The target is the flagellar protein FlbD from Bacillota.

Target sequence: MIVLTKLRGERFTLNCDLIETITENPDTTILLTNGSLHIVKEPMQEVIDKTVEFRRRIYRDNISM

Starting minibinder: SNSFVSFELVIRADLIRVVVEEAMSGGFSPGQRRKILEVLKRQIRAMRREHGRAPARALAREALQMGIDSGDPDVARVALEMLAQ

This is the structural model for those sequences.
């Protein structure tokens, strides 16, 4: 789960495992695998970075041992 | 390629990059080396299982370039082995 911001400023959580595509036209638009669309204030690279950090936490203990 | 594959390719490639860079930052036990190589293999196998051979080969080519750029022959060797599958 990652926290993102709607264009009107409302924060919400999004299941990044469901993300299918991210585009910028010009706002960041996230298409989920269920067909829903989310338009957010965060730039596309920030959504990518949050997703990578979320998944990295899962693998961190395995690397450090 | 479909849009689902493109996102997962970017995410898994970036995850591998972070893991390889962490490995380069300090001294490593043989156990840590094995775990790094297992993360690499797991990302490529998951890509193949979920999205097919072509996207998995794309991810393996990214990992190969990372091994070359970092001077890490184990990362490069594993990436080449995964490309042969």
């Amino acid at each position: 789960m990652i926290v993102l911001t709607k264009l009107r400023g409302e924060r919400f959580t999004l299941n990044c495992d469901l993300i299918e595509t991210i585009t910028e036209n010009p706002d960041t638009t996230i298409l989920l695998t269920n067909g829903s669309l989310h338009i957010v204030k965060e730039p596309m690279q920030e959504v990518i970075d949050k997703t990578v950090e979320f998944r990295r936490r899962i693998y961190r203990d395995n690397i450090s041992m | 390629s479909n849009s689902f594959v493109s996102f997962e390719l970017v995410i898994r490639a970036d995850l591998i990059r972070v893991v390889v860079e962490e490995a380069m930052s300090g001294g490593f036990s043989p156990g840590q080396r094995r775990k790094i190589l297992e993360v690499l293999k797991r990302q490529i196998r998951a890509m193949r299982r979920e999205h097919g051979r072509a996207p998995a080969r794309a991810l393996a080519r990214e990992a190969l370039q990372m091994g070359i750029d970092s001077g890490d022959p184990d990362v490069a060797r594993v990436a080449l082995e995964m490309l042969a599958q």

Every structure and every effect on binding described here comes from a computer prediction, not a measurement.

## Candidate 1: I36L

Swapping isoleucine for leucine in the binder's second helix, I36L, leaves predicted affinity about the same. Neither version can be placed on the target with confidence, so there are no reliable contacts to compare. The starting design remains the incumbent, the best design so far and the one the next candidate is built on.

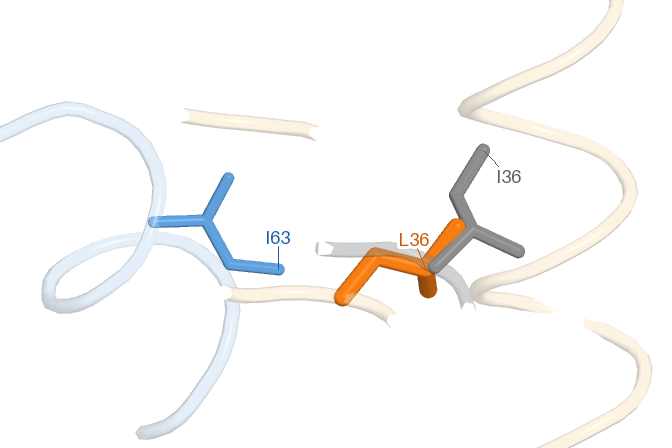
I36L is shown near target I63, with the old side chain in gray, the new one in orange and the target in blue. Here and below, any dashes link polar atoms that lie close in one sampled model; the text follows the consensus of the predictions, so the two can differ.

## Candidate 2: Q43E

Q43E, also in helix 2, comes out level in the prediction. The mutation adds a negative charge while keeping nearly the same shape. The binder's position is still uncertain, and the incumbent stays.

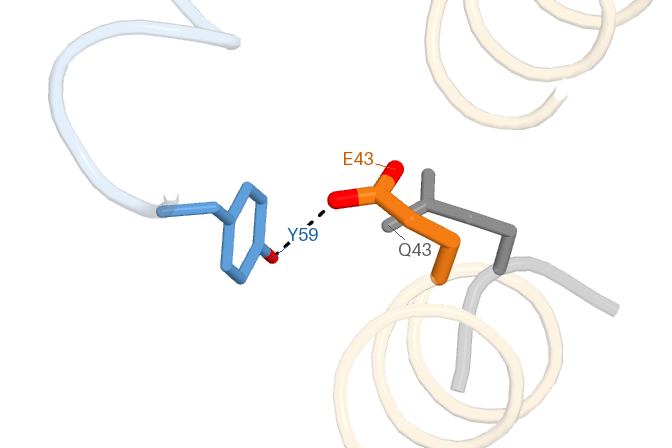
Q43E is shown with target Y59.

## Candidate 3: E22L

In helix 1, E22L is predicted to impair binding. Leucine replaces an acidic side chain with a hydrophobic one. The lost charge may matter, but with no trustworthy pose for either version, contacts cannot explain the drop. The mutation is discarded.

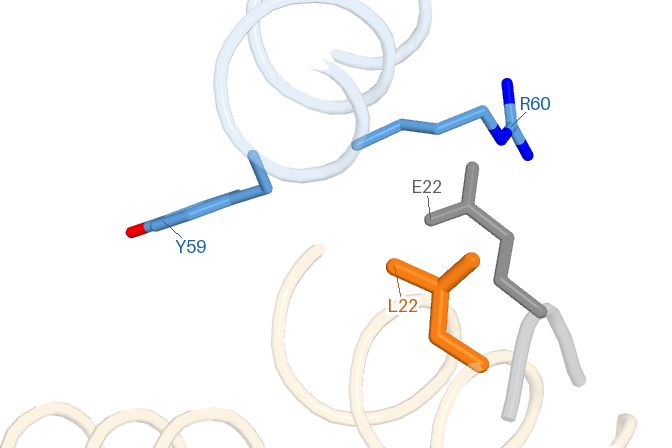
E22L appears beside target Y59 and R60, with the old binder laid onto the new pose.

## Candidate 4: E22D

With E22D at the same position, predicted affinity rises sharply. The binder now takes up a well-defined pose, in which D22 forms a salt bridge with target R60 and both hydrogen-bonds to and rests against target Y59.

Aspartate carries the same charge as glutamate on a side chain one carbon shorter. Since both glutamate and leucine fare worse, the likely requirement is an acid with the proper reach to meet the arginine and tyrosine together. This candidate becomes the incumbent.

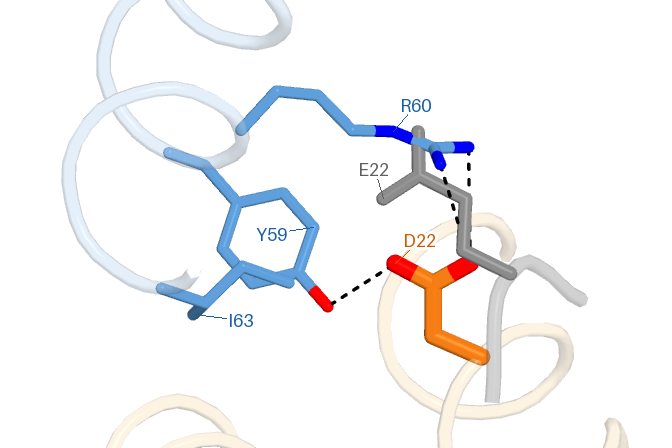
E22D appears with target Y59, R60 and I63, with the old binder laid onto the new pose.

## Candidate 5: I11A

Computed binding goes down with I11A in helix 1. The binder's isoleucine lies against target I48, T51 and R55, whereas alanine only grazes target V52 and R55. Binder L15 picks up a contact with target R55, but that apparently does not make up for the hydrophobic surface removed. The incumbent keeps I11.

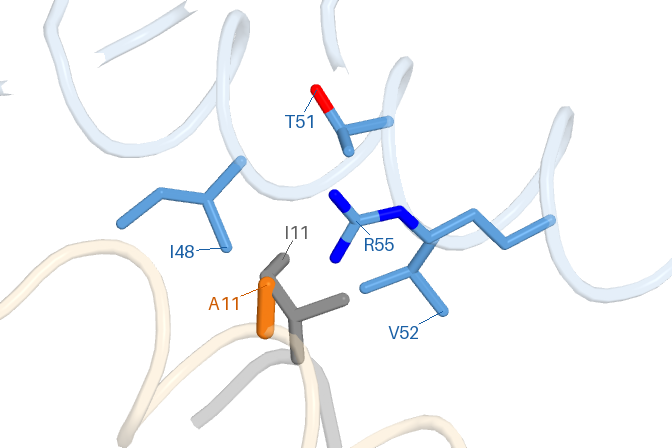
I11A is shown among target I48, T51, V52 and R55.

## Candidate 6: V19M and V39W

Pairing V19M in helix 1 with V39W in helix 2 puts this candidate far behind in the prediction. Both valines touch target Y59. Their larger replacements still do, and M19 also reaches target R60, but the pose shifts.

Binder V10, I11 and L15 gain contacts, while binder D22 loses its hydrogen bond to target Y59, binder V18 leaves that same tyrosine, and binder D14 loses a salt bridge with target R56. Extra bulk around the tyrosine plausibly displaces the binder, though neither mutation can be blamed alone. Both are dropped.

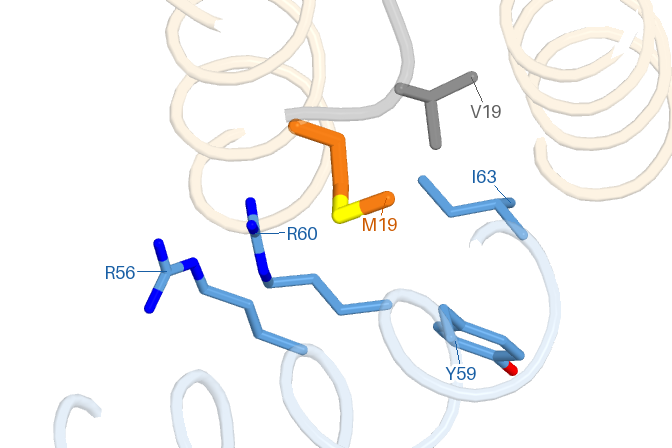
V19M is shown with target R56, Y59, R60 and I63.

## Candidate 7: S1H

S1H, at the binder's N-terminus, makes no appreciable difference to computed binding. Neither serine nor histidine holds a lasting contact with the target. Nearby, binder F4 comes to rest on target T21, but with no clear benefit, and the incumbent is unchanged.

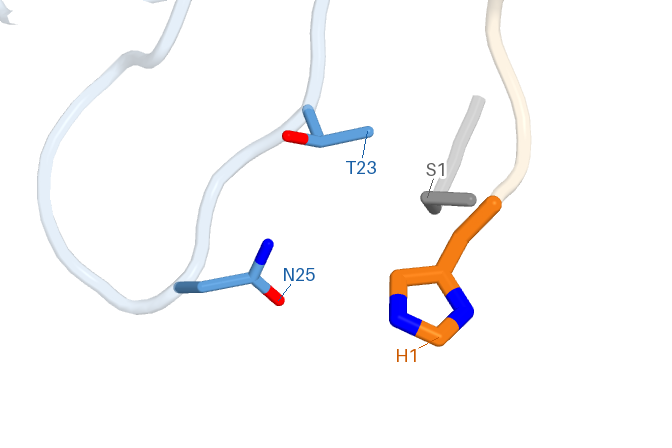
S1H is shown near target T23 and N25.

## Candidate 8: N2W

Predicted affinity holds steady with N2W in the N-terminal loop. Asparagine has no stable partner in the incumbent, and tryptophan merely brushes target E24 and N25. A large aromatic ring generally helps when it can be buried, and these polar residues probably offer little shelter. N2 stays.

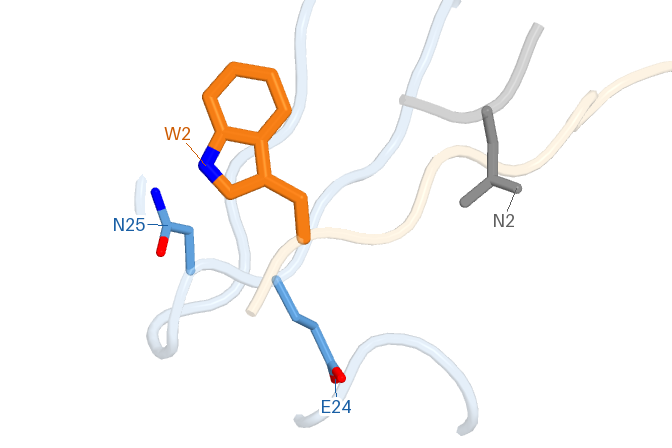
N2W appears beside target E24 and N25, with the old binder laid onto the new pose.

## Candidate 9: S6P

S6P, in the loop just before helix 1, is predicted to improve binding. Neither residue makes steady contact with the target, so contacts do not account for the gain. Proline restricts the backbone, and it may help hold the junction between loop and helix in a shape suited to binding. S6P joins E22D in the incumbent.

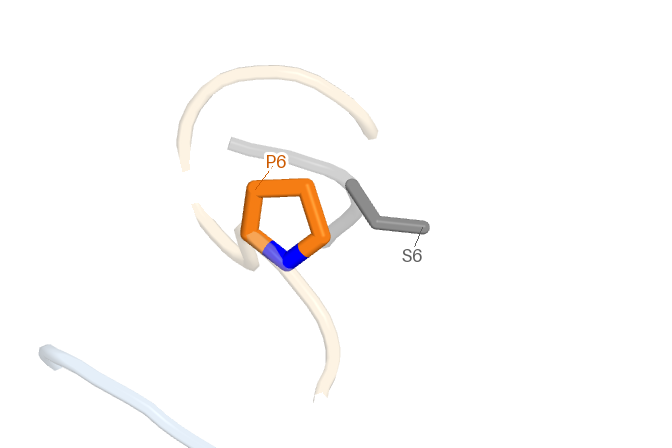
S6P is shown with no target residue close enough to be drawn.

## Candidate 10: I11A and G27E

Together, I11A in helix 1 and G27E in the loop between the helices come out ahead in the prediction. Where glycine had no partner, E27 forms a salt bridge with target R60. A11 again gives up close packing, only skimming target I48, R55 and V52.

The neighbors rearrange as well. Binder V10 and D14 settle against target I48, and D14 hydrogen-bonds to target Q45 while losing its contact with target V52 and its salt bridge with target R56. Binder L15 leaves target Y59.

Because I11A alone was unfavorable on an earlier incumbent, the new salt bridge is the likelier source of the gain, although G27E is not tested alone. Both mutations are carried forward.

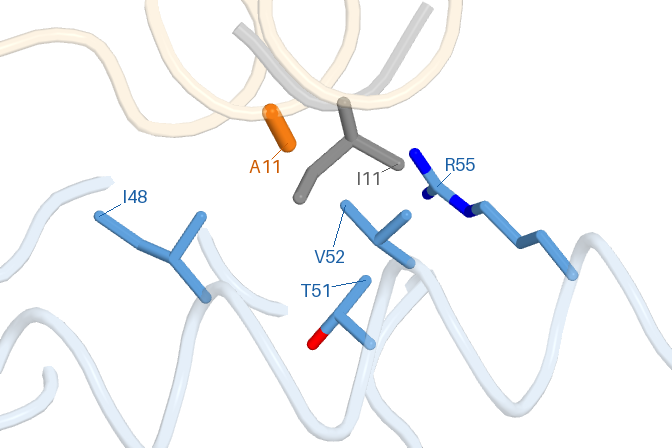
I11A is shown facing target I48, T51, V52 and R55.

## Candidate 11: F7S and K35R

Predicted affinity falls steeply when F7S in helix 1 is combined with K35R in helix 2. Binder F7 nestles among target I19, I22, I48 and T51 and shares a backbone hydrogen bond with target E20. Serine keeps only glancing contact with the isoleucines.

At binder position 35, packing against target I63 gives way to a hydrogen bond to its backbone. Binder V5 gains contact with target M44 and I48, while binder D14 trades target Q45 and I48 for V52. Removing the ring from its hydrophobic pocket is the probable main cost, but K35R may contribute. Neither is kept.

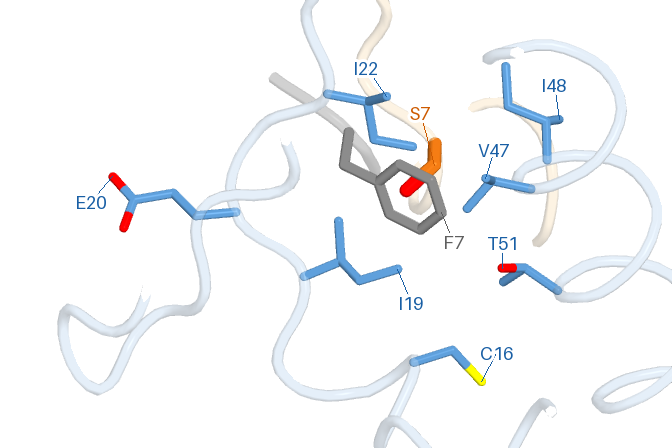
F7S is shown with target C16, I19, E20, I22, V47, I48 and T51.

## Candidate 12: F4P

Computed binding goes up with F4P in the N-terminal loop. Proline leans on target T21 just as phenylalanine did, and the new contacts appear on either side: binder N2 gains a backbone hydrogen bond to target T23, and binder F7 now reaches target V47 too. A stiffer loop may line up better along the target's strand. This candidate takes over as the incumbent.

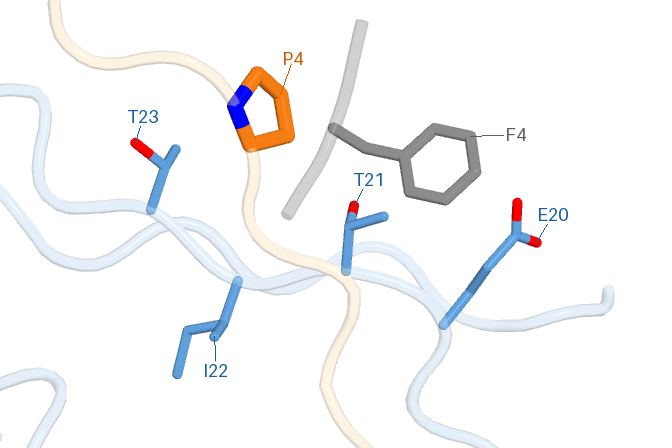
F4P is shown alongside target E20, T21, I22 and T23.

## Candidate 13: Q32L

Q32L in helix 2 comes out behind in the prediction. Glutamine hydrogen-bonds to the backbone of target I63, while leucine, which has no polar side-chain atoms, can only sit against that residue. The hydrogen bonds from binder N2 to target T23 and from binder D14 to target Q45 also vanish, as does a close approach of like charges between binder R12 and target R55. The glutamine may help fix the binder's alignment, and it stays.

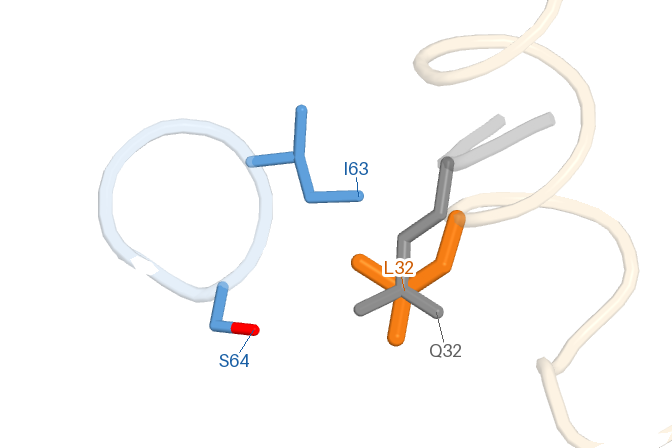
Q32L is shown beside target I63 and S64.

## Candidate 14: V5I

V5I, in the N-terminal loop, leaves computed binding essentially unchanged. Isoleucine preserves the backbone-to-backbone hydrogen bond with target I22 and adds a contact with target M44. That suggests the backbone pairing matters more here than a little extra hydrophobic surface. The incumbent retains valine.

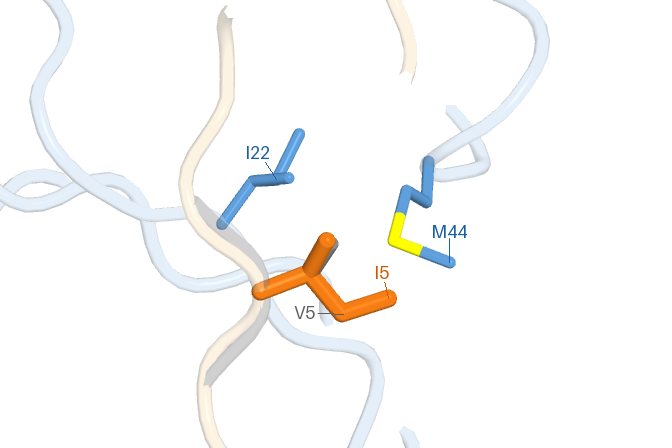
V5I is shown with target I22 and M44.

## Candidate 15: V5M and F7Y

The combination of V5M in the loop and F7Y in helix 1 is predicted to impair binding severely. M5 loses the backbone pairing with target I22 and finds no stable replacement. Y7 stays in the pocket and hydrogen-bonds to target T51 and the backbone of target C16, but it loses the contact with target V47 and the backbone bond to target E20. Binder N2 and D14 also lose their hydrogen bonds to target T23 and Q45, respectively.

Accommodating the tyrosine hydroxyl, the longer methionine or both may pull the binder off the target's strand. New hydrogen bonds need not repay the ones they displace, and the incumbent stands.

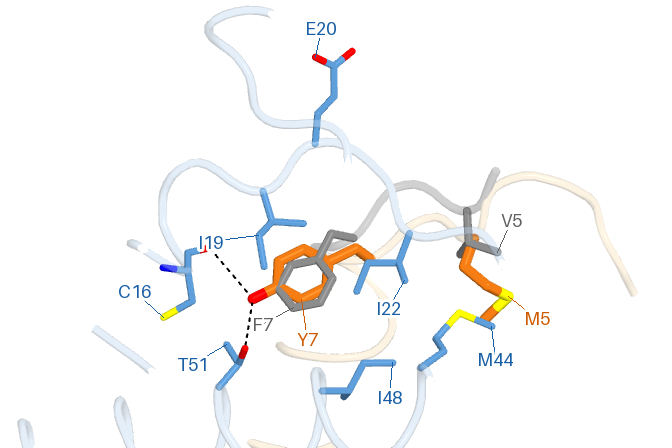
F7Y and V5M are shown with target C16, I19, E20, I22, M44, I48 and T51.

## Candidate 16: E8M and V18S

With E8M and V18S, both in helix 1, computed binding goes down a long way. Methionine still touches target R55 but cannot form the salt bridge that glutamate made. Binder V18 fits against target V52 and R56, whereas the smaller, polar serine makes only faint contact with them and with target Y59.

Binder L15 gains a contact with target R56, and binder N2 loses its bond to target T23. Either the lost charge pair or the lost packing could drive the decline, and both mutations are set aside.

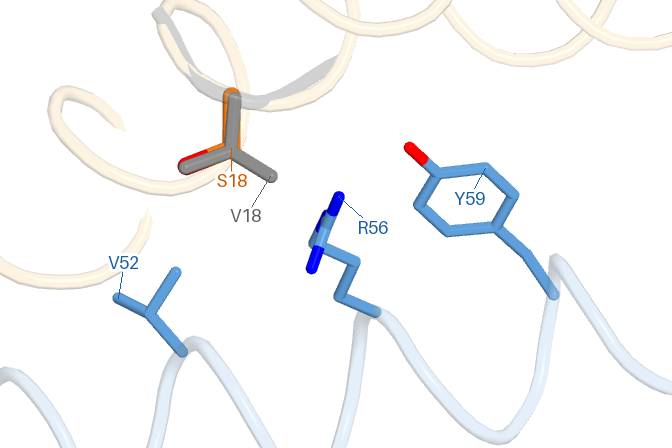
V18S is shown near target V52, R56 and Y59.

## Candidate 17: P4Y

Predicted affinity falls with P4Y in the N-terminal loop. Tyrosine lies against target T23 instead of T21, and the contacts that arrived with proline disappear: binder N2 with target T23, and binder F7 with target V47. Both aromatic residues tried here trail proline, which supports the idea that backbone shape counts for more than side-chain size at this position. P4 stays.

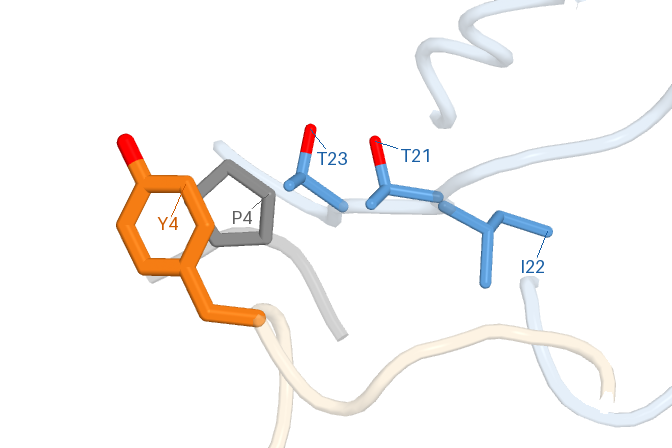
P4Y is shown alongside target T21, I22 and T23.

## What FlbD wants from a binder

The best design overall is candidate 12, which carries F4P, S6P, I11A, E22D and G27E. It comes out far ahead of the start in the prediction, with a confidently modelled interface.

Final sequence: SNSPVPFELVARADLIRVVVEDAMSGEFSPGQRRKILEVLKRQIRAMRREHGRAPARALAREALQMGIDSGDPDVARVALEMLAQ

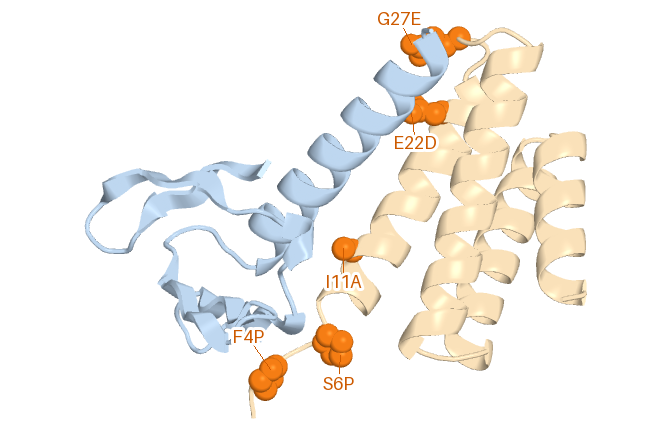
The whole final complex is shown with the target in pale blue, the binder in pale orange and the side chains that differ from the start as orange spheres.

At one end of the interface, the predictions favor a binder that pairs its backbone with the target strand from E20 to E24, through binder positions 2, 5 and 7. Prolines at positions 4 and 6 appear to support that arrangement, and either valine or isoleucine suits position 5. Phenylalanine is favored at position 7, where it fills the largely hydrophobic pocket of target I19, I22, V47, I48 and T51.

Along the target's helix, the favored design uses modest hydrophobic side chains. Binder V10, L15 and V18 cover the stretch from target I48 to R56, binder V19 and V39 meet target Y59, and binder F28 and I36 sit against target I63. Polar groups complete the fit: a short aspartate at binder position 22 for target R56, Y59 and R60, glutamates at binder positions 8 and 27 for target R55 and R60, and a glutamine at binder position 32 for the backbone of target I63. Alanine at binder position 11 is best read as tolerated, since on its own it lowers predicted affinity.

The predictions argue against leucine at binder positions 22 and 32, the longer acid at 22 and aromatic rings at 4. With less certainty, because the mutations come in pairs, they also disfavor crowding target Y59, putting serine at binder position 7 or 18, removing the acid at 8, and any substitution at 5 or 7 that breaks the backbone pairing.